Fitting a nanobody to a bacterial dihydrofolate reductase

A surface that mixes greasy side chains with charged ones sets a chemical problem: a binder must cover the nonpolar parts without stripping water from polar groups it cannot pair. The site here, on a bacterial dihydrofolate reductase, is such a mixture, spread across strands and loops. The binder is a nanobody, with recognition loops CDR1, CDR2 and CDR3.

Target sequence: MNIVAIAAMDINRVIGRDNQIPWHSPADMKHFVRTTKGHPVVAGRKTYESFKVRPLPSRLNLILTRNPDYTSDEGVVVCQTLDQAVATAKQSGAEKLFILGGAEIYELSLPMTDEMILTHLPIEVEGDAYFPAWKEGEWEVVEEKKEEDLVFATYRRC

Starting nanobody: QVQLVESGGGLVQAGGSLRLSCAASGSPLSRYHIGWYRQAPGKQRDFLAVINPFGLTVYADSVKGRFTISRDNAKNTAYLQMNSLKVEDTAVYYCAARTMDRRLFDYWGQGTQVTVSS

Computed backbone of the complex, before any changes:
Amino acid sequence: MNIVAIAAMDINRVIGRDNQIPWHSPADMKHFVRTTKGHPVVAGRKTYESFKVRPLPSRLNLILTRNPDYTSDEGVVVCQTLDQAVATAKQSGAEKLFILGGAEIYELSLPMTDEMILTHLPIEVEGDAYFPAWKEGEWEVVEEKKEEDLVFATYRRC
Amino acid sequence: QVQLVESGGGLVQAGGSLRLSCAASGSPLSRYHIGWYRQAPGKQRDFLAVINPFGLTVYADSVKGRFTISRDNAKNTAYLQMNSLKVEDTAVYYCAARTMDRRLFDYWGQGTQVTVSS
């Protein structure tokens, strides 16, 4: 199973402010839906609760939280560890598992992540959540697509 | 380590144009976010523009539409094209570089003086 981080970020790796995405990009939203549809997704509780439509349709939704008493929408799977989420996705027969964030989940999962699908936006915004730094030599851009003013880049481990 | 040298500064009349160059050595510019900053006497250093390794650009509102950042990877050089110059653009101009994983610029040129006369 391929573990794939998917995120959109400003020029400084900002991914959020006050538990919200501080921009609006219909092109990125279409890319996100197209890329993740039909695959399991895992998100931290706060990120999941920020979705306008939840659970995300046509995808197995896994919610990562340390709260053993947390209950959520019908049809989602609540996990207390990343290893539980990965095991659940494997048991579903999935070829891919998408990591949706937030910042803590991206950082926790990065050592086991096989690919990063990152949207680079030509903006600079103030934020309090960042995509984790990575070492340039450990990752290679294997696909790059420009659309409007943004770039979709697929990174794979060297 | 990358070393940066600015050139192309000088005296220009208001409404004129000037092109600054930032020549890099020791590492390919294509690895870096390249930024332009300026500092007027008695003021803090101001952000002007940045270009990332993918060629995406961000401009400060004060220069948007007048300044254009670009780069030529074959010459290992970045540029700041400055049009419709104003007296308020008088400053020392710096180029700077950082890698994708950094948020602060680690490598700086020595600066080039731009003076806009009325």
């Amino acid at each position: 199973m391929n573990i794939v981080a998917i995120a959109a970020m400003d020029i400084n790796r900002v991914i959020g402010r006050d538990n919200q995405i501080p921009w609006h990009s219909p092109a990125d939203m279409k890319h996100f839906v197209r890329t993740t549809k039909g695959h399991p997704v895992v998100a931290g509780r706060k990120t999941y609760e920020s979705f306008k439509v939840r659970p995300l349709p046509s995808r197995l939704n896994l919610i990562l939280t340390r709260n053993p008493d947390y209950t959520s929408d019908e049809g989602v799977v609540v996990c207390q560890t990343l290893d539980q989420a990965v095991a659940t996705a494997k048991q579903s027969g999935a070829e891919k598992l998408f990591i949706l964030g937030g910042a803590e989940i991206y950082e926790l999962s990065l050592p086991m992540t096989d690919e990063m699908i990152l949207t680079h936006l030509p903006i600079e915004v103030e934020g309090d959540a960042y995509f984790p730094a990575w070492k340039e030599g450990e990752w290679e851009v294997v696909e790059e697509k420009k659309e409007e003013d943004l770039v979709f880049a697929t990174y794979r481990r060297c | 380590q990358v070393q940066l040298v600015e050139s192309g500064g000088g005296l220009v009349q208001a409404g004129g144009s000037l092109r600054l160059s930032c020549a890099a050595s020791g590492s390919p510019l294509s690895r870096y976010h390249i930024g332009w900053y300026r500092q007027a006497p008695g003021k803090q250093r101001d952000f002007l523009a940045v270009i990332n390794p993918f060629g995406l650009t961000v401009y400060a509102d004060s220069v948007k539409g007048r300044f254009t950042i670009s780069r030529d990877n074959a010459k290992n050089t970045a540029y700041l094209q400055m049009n419709s110059l104003k007296v308020e653009d008088t400053a020392v101009y710096y180029c700077a570089a950082r890698t994708m994983d950094r948020r602060l610029f680690d490598y700086w040129g020595q600066g080039t003086q731009v003076t806009v006369s009325s």

All structures and effects on binding come from a model, with nothing measured in the laboratory. Residues are numbered sequentially along each chain, without an antibody numbering scheme. Every substitution is made in the nanobody and judged against the template, the best design so far.

The first design changes Thr57 to His in CDR2, and the predicted advantage lies heavily with the template. Thr57 only grazes the target's Pro122, yet with histidine there is no reliable model of the complex. So light a contact does not explain the loss.

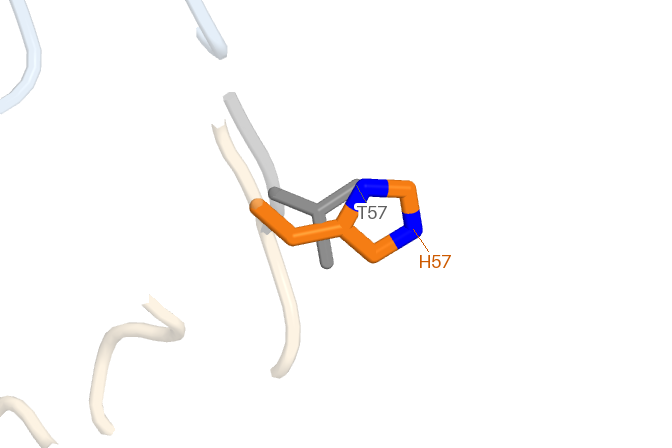
Thr57 to His, with the old side chain gray and the new one orange; target residues, blue in these views, are too distant to appear here. Throughout, dashed lines are the polar contacts of just the one model drawn; only those that persist from model to model count as bonds in the text.

Once Phe54 to His is in the sequence, affinity is expected to be much lower. This CDR2 phenylalanine lies against His120, Val141, Glu144, Val151 and Ala153 on the target's strands, whereas the variant has no dependable placement. A smaller, more polar ring is probably a poor cover for the valines and alanine.

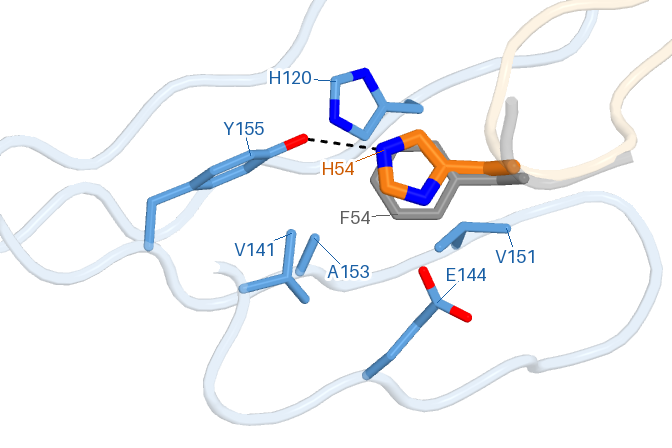
Phe54 to His, beside target His120, Val141, Glu144, Val151, Ala153 and Tyr155.

For Leu56 to Tyr, also in CDR2, the forecast is a steep decline in affinity. Leucine nestles against the target's His120, Pro122 and Val151. With tyrosine the complex cannot be modelled with confidence, which suggests that a long, rigid ring does not fit there.

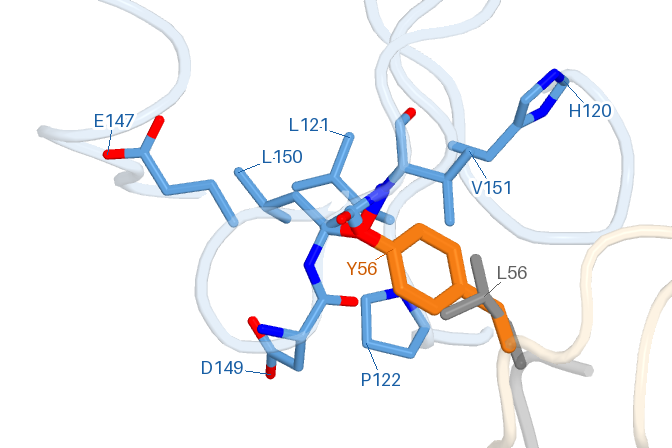
Leu56 to Tyr, among target residues including His120, Pro122 and Val151.

Should the binder carry Leu104 to Glu in CDR3, its affinity is predicted to rise. Neither residue keeps a steady contact with the target, so any effect is presumably indirect, perhaps through loop shape or overall charge. This design becomes the template.

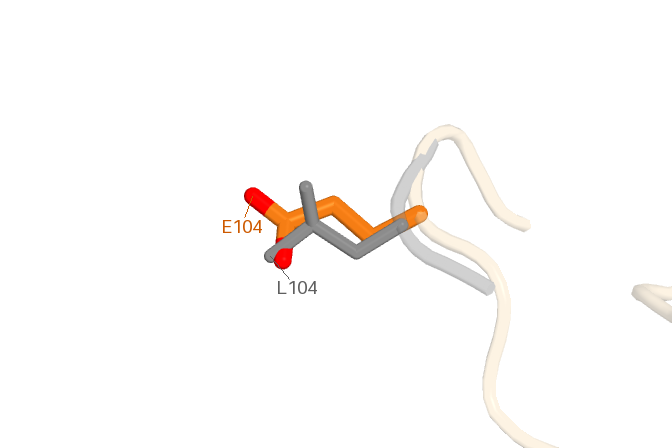
Leu104 to Glu, with no target residue near enough to show.

Setting His33 to Tyr against the new template gives the template the computed advantage. Both CDR1 residues touch the target's Ile11 and form a hydrogen bond to its backbone. The contacts thus leave the decline unexplained, and histidine stays.

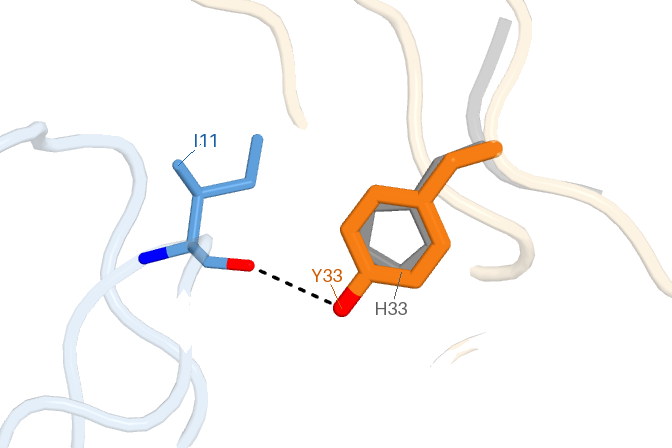
His33 to Tyr, next to target Ile11.

With Arg103 to Pro in CDR3, modelled affinity is far lower. Arginine rests on the target's Tyr130 and Arg13, despite sharing a positive charge with the latter, while proline holds no lasting contact. Removing the repulsion apparently cannot repay the lost packing, and proline may also distort the loop.

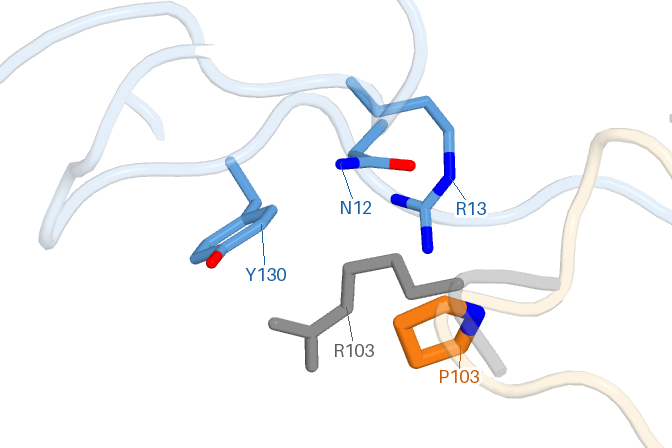
Arg103 to Pro, near target Asn12, Arg13 and Tyr130.

Combining Arg31 to Tyr in CDR1 with Thr99 to Pro in CDR3 brings a sharp predicted decline. In the template, Arg31 forms a salt bridge with the target's Glu136, which Thr99 just brushes. The variant yields no trustworthy bound structure. Losing the charge pair or constraining the backbone could each be responsible, and this design cannot separate them.

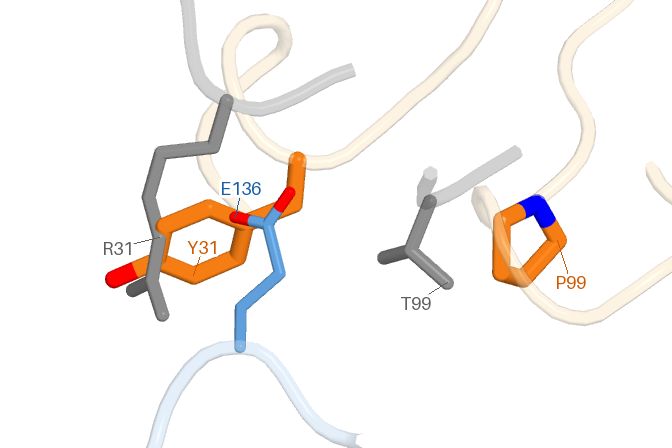
Arg31 to Tyr and Thr99 to Pro, with target Glu136.

If the binder takes both Met100 to Leu and Asp101 to Leu in CDR3, its affinity is expected to rise. Met100 lies against the target's His120 and Trp134; Leu100 keeps Trp134, trades His120 for Arg13, and adds a backbone hydrogen bond to Arg13. Leu101 preserves the aspartate's own backbone bond to Arg13 and its packing on Ala133 and Trp134, and also reaches Glu136. Nonpolar cover for the tryptophan, with one less negative charge near the glutamate, plausibly helps, although neither substitution can be credited alone. Both enter the template.

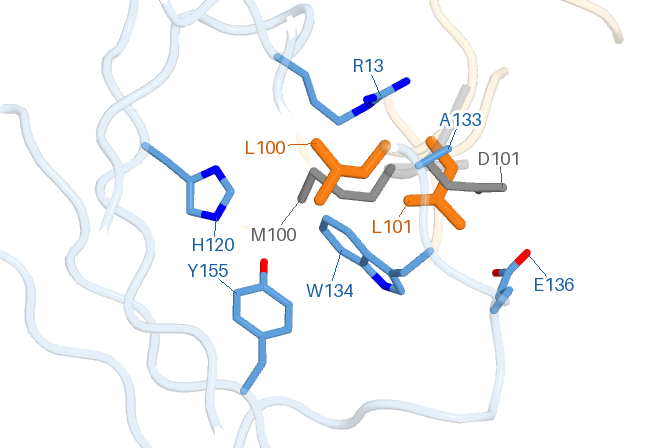
Met100 to Leu and Asp101 to Leu, around target Arg13, His120, Ala133, Trp134 and Glu136.

When His33 to Tyr is compared with this template, the prediction favors the template. Tyrosine now leans on the target's Ile11 without histidine's hydrogen bond to the backbone. That loss may contribute, but the earlier tyrosine variant kept the bond and also fell short.

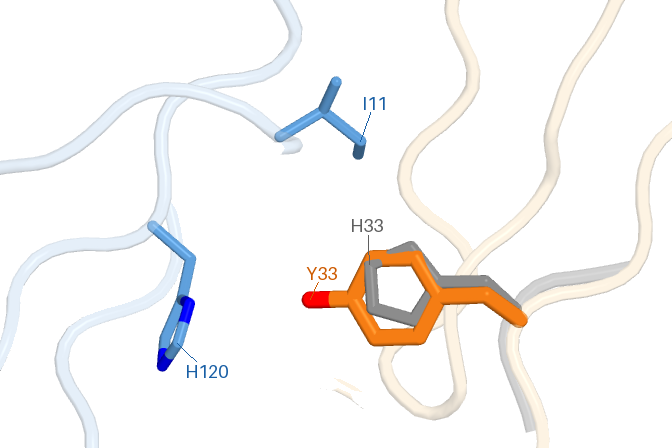
His33 to Tyr, with target Ile11 and His120.

Once Asn52 to Thr is present in CDR2, computed affinity is higher. Both side chains pack against the target's Ile11, and the binder's Val50 loses its contact with that residue. Threonine's methyl group may suit an isoleucine neighbor better than a polar amide does, though the contacts alone show no gain. Thr52 is carried forward.

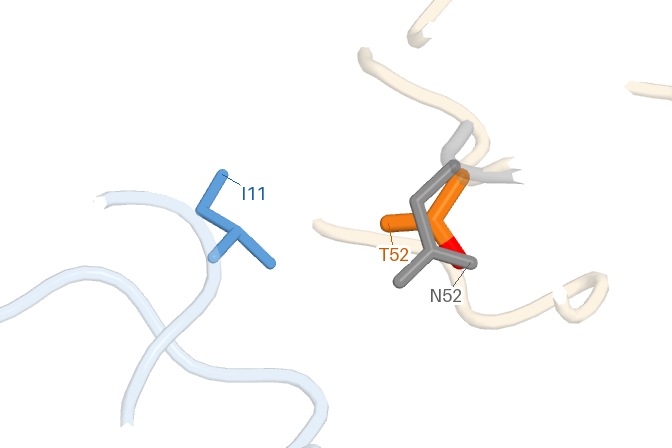
Asn52 to Thr, beside target Ile11.

The estimate for Pro28 to Ala in CDR1 shows no real departure from the template's affinity. Neither residue engages the target steadily, and the loop seems not to need proline's rigidity. The template is retained.

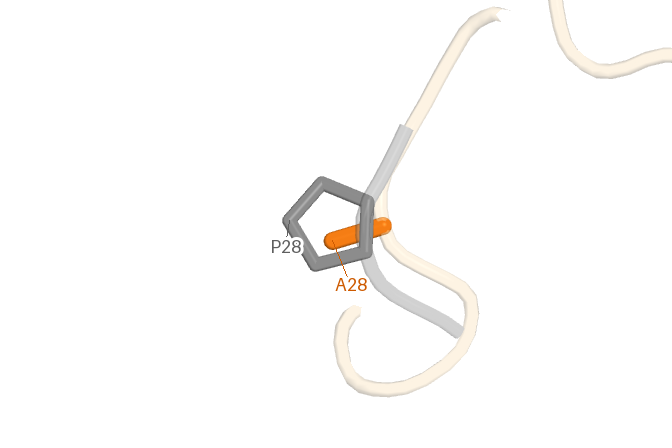
Pro28 to Ala, with no target residue within drawing range.

Should the binder carry Leu29 to Ile, its affinity is predicted to hold about steady. This exchanges similar hydrophobic side chains at a CDR1 position where neither makes a stable target contact. Leucine remains.

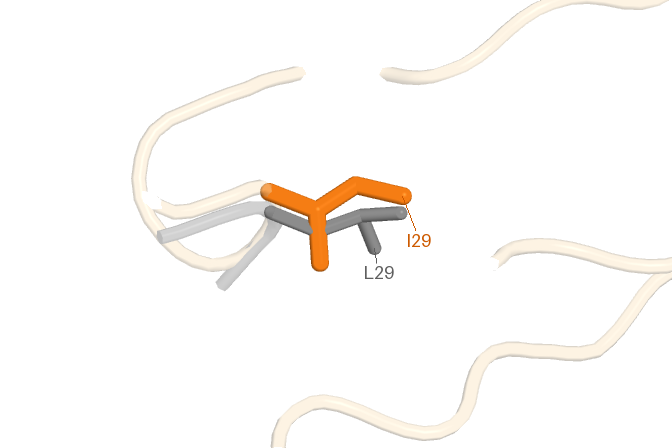
Leu29 to Ile, with no target residue close enough to appear.

Testing His33 to Tyr on the template containing Thr52 leaves the modelled advantage with the template. Packing on the target's Ile11 again replaces the hydrogen bond. The binder's Leu100 gains contact with target His120, and its Arg103 with target Asn12, but these additions evidently do not compensate.

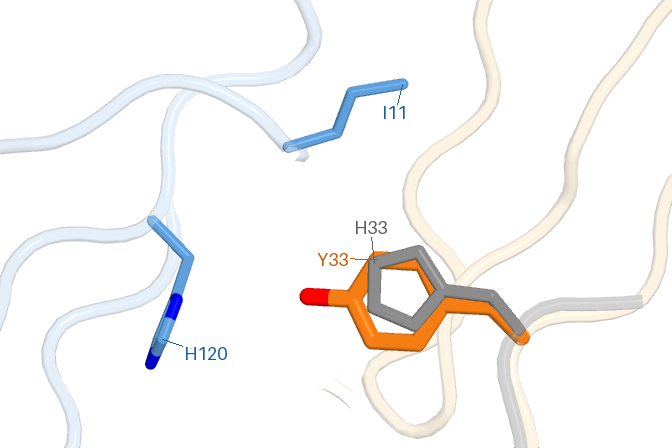
His33 to Tyr, shown against target Ile11 and His120.

With His33 to Tyr joined by Gly55 to Asn in CDR2, expected affinity is lower. Tyr33 again touches the target's Ile11 without the bond, and the binder's Leu100 picks up target His120. Asn55 skims target Lys146, where glycine had no steady contact. Since tyrosine alone also brings a decline, all we learn of asparagine is that it does not rescue the design.

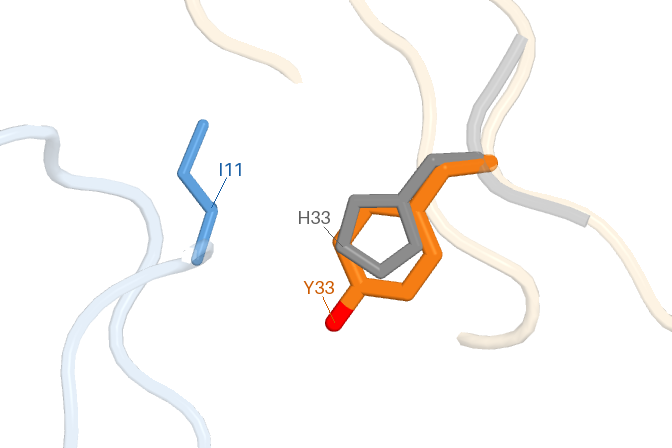
His33 to Tyr, alongside target Ile11.

For Leu56 to Phe, the calculation gives a large drop in affinity. The ring keeps leucine's target partners, His120, Pro122 and Val151, and adds Leu121, Asp149 and Leu150. However, the binder's Phe54 loses target Val141 and Ala153, and its Val58 loses target Pro122. The extra bulk seems to displace its neighbors, consistent with the result for tyrosine here. A residue can gain contacts at the expense of the whole loop.

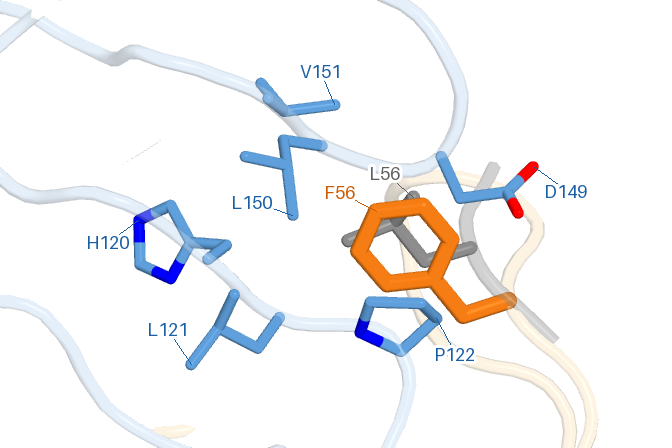
Leu56 to Phe, among target His120, Leu121, Pro122, Asp149, Leu150 and Val151.

The best design overall therefore carries Asn52 to Thr, Met100 to Leu, Asp101 to Leu and Leu104 to Glu. It is predicted to bind far better than the starting nanobody, and its interface is modelled with confidence.

Final nanobody: QVQLVESGGGLVQAGGSLRLSCAASGSPLSRYHIGWYRQAPGKQRDFLAVITPFGLTVYADSVKGRFTISRDNAKNTAYLQMNSLKVEDTAVYYCAARTLLRREFDYWGQGTQVTVSS

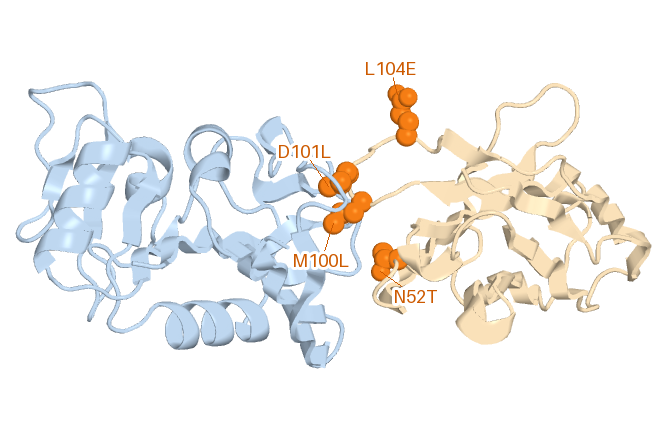
The final complex, with the target pale blue, the binder pale orange and the side chains that differ from the start as orange spheres.

Against this target, the predictions favor a closely fitted hydrophobic CDR2: a nonpolar ring at binder position 54 over target Val141, Val151 and Ala153, leucine at 56 against His120 and Pro122, and valine at 58 beside them. Around target Ile11, they favor threonine at 52 and histidine at 33, with the binder's Arg98, never varied, hydrogen bonding to the Ile11 backbone and to Asn12. They also favor paired leucines at 100 and 101 on target Trp134, with backbone bonds to Arg13, and glutamate at 104 away from direct contact. The binder's Arg103 on target Tyr130 and its Arg31 opposite target Glu136 are best kept, while positions 28 and 29 tolerate the modest changes tried. The substitutions they advise against are aromatic rings at 56, histidine at 54 or 57, tyrosine at 33, proline at 103, and tyrosine at 31 together with proline at 99.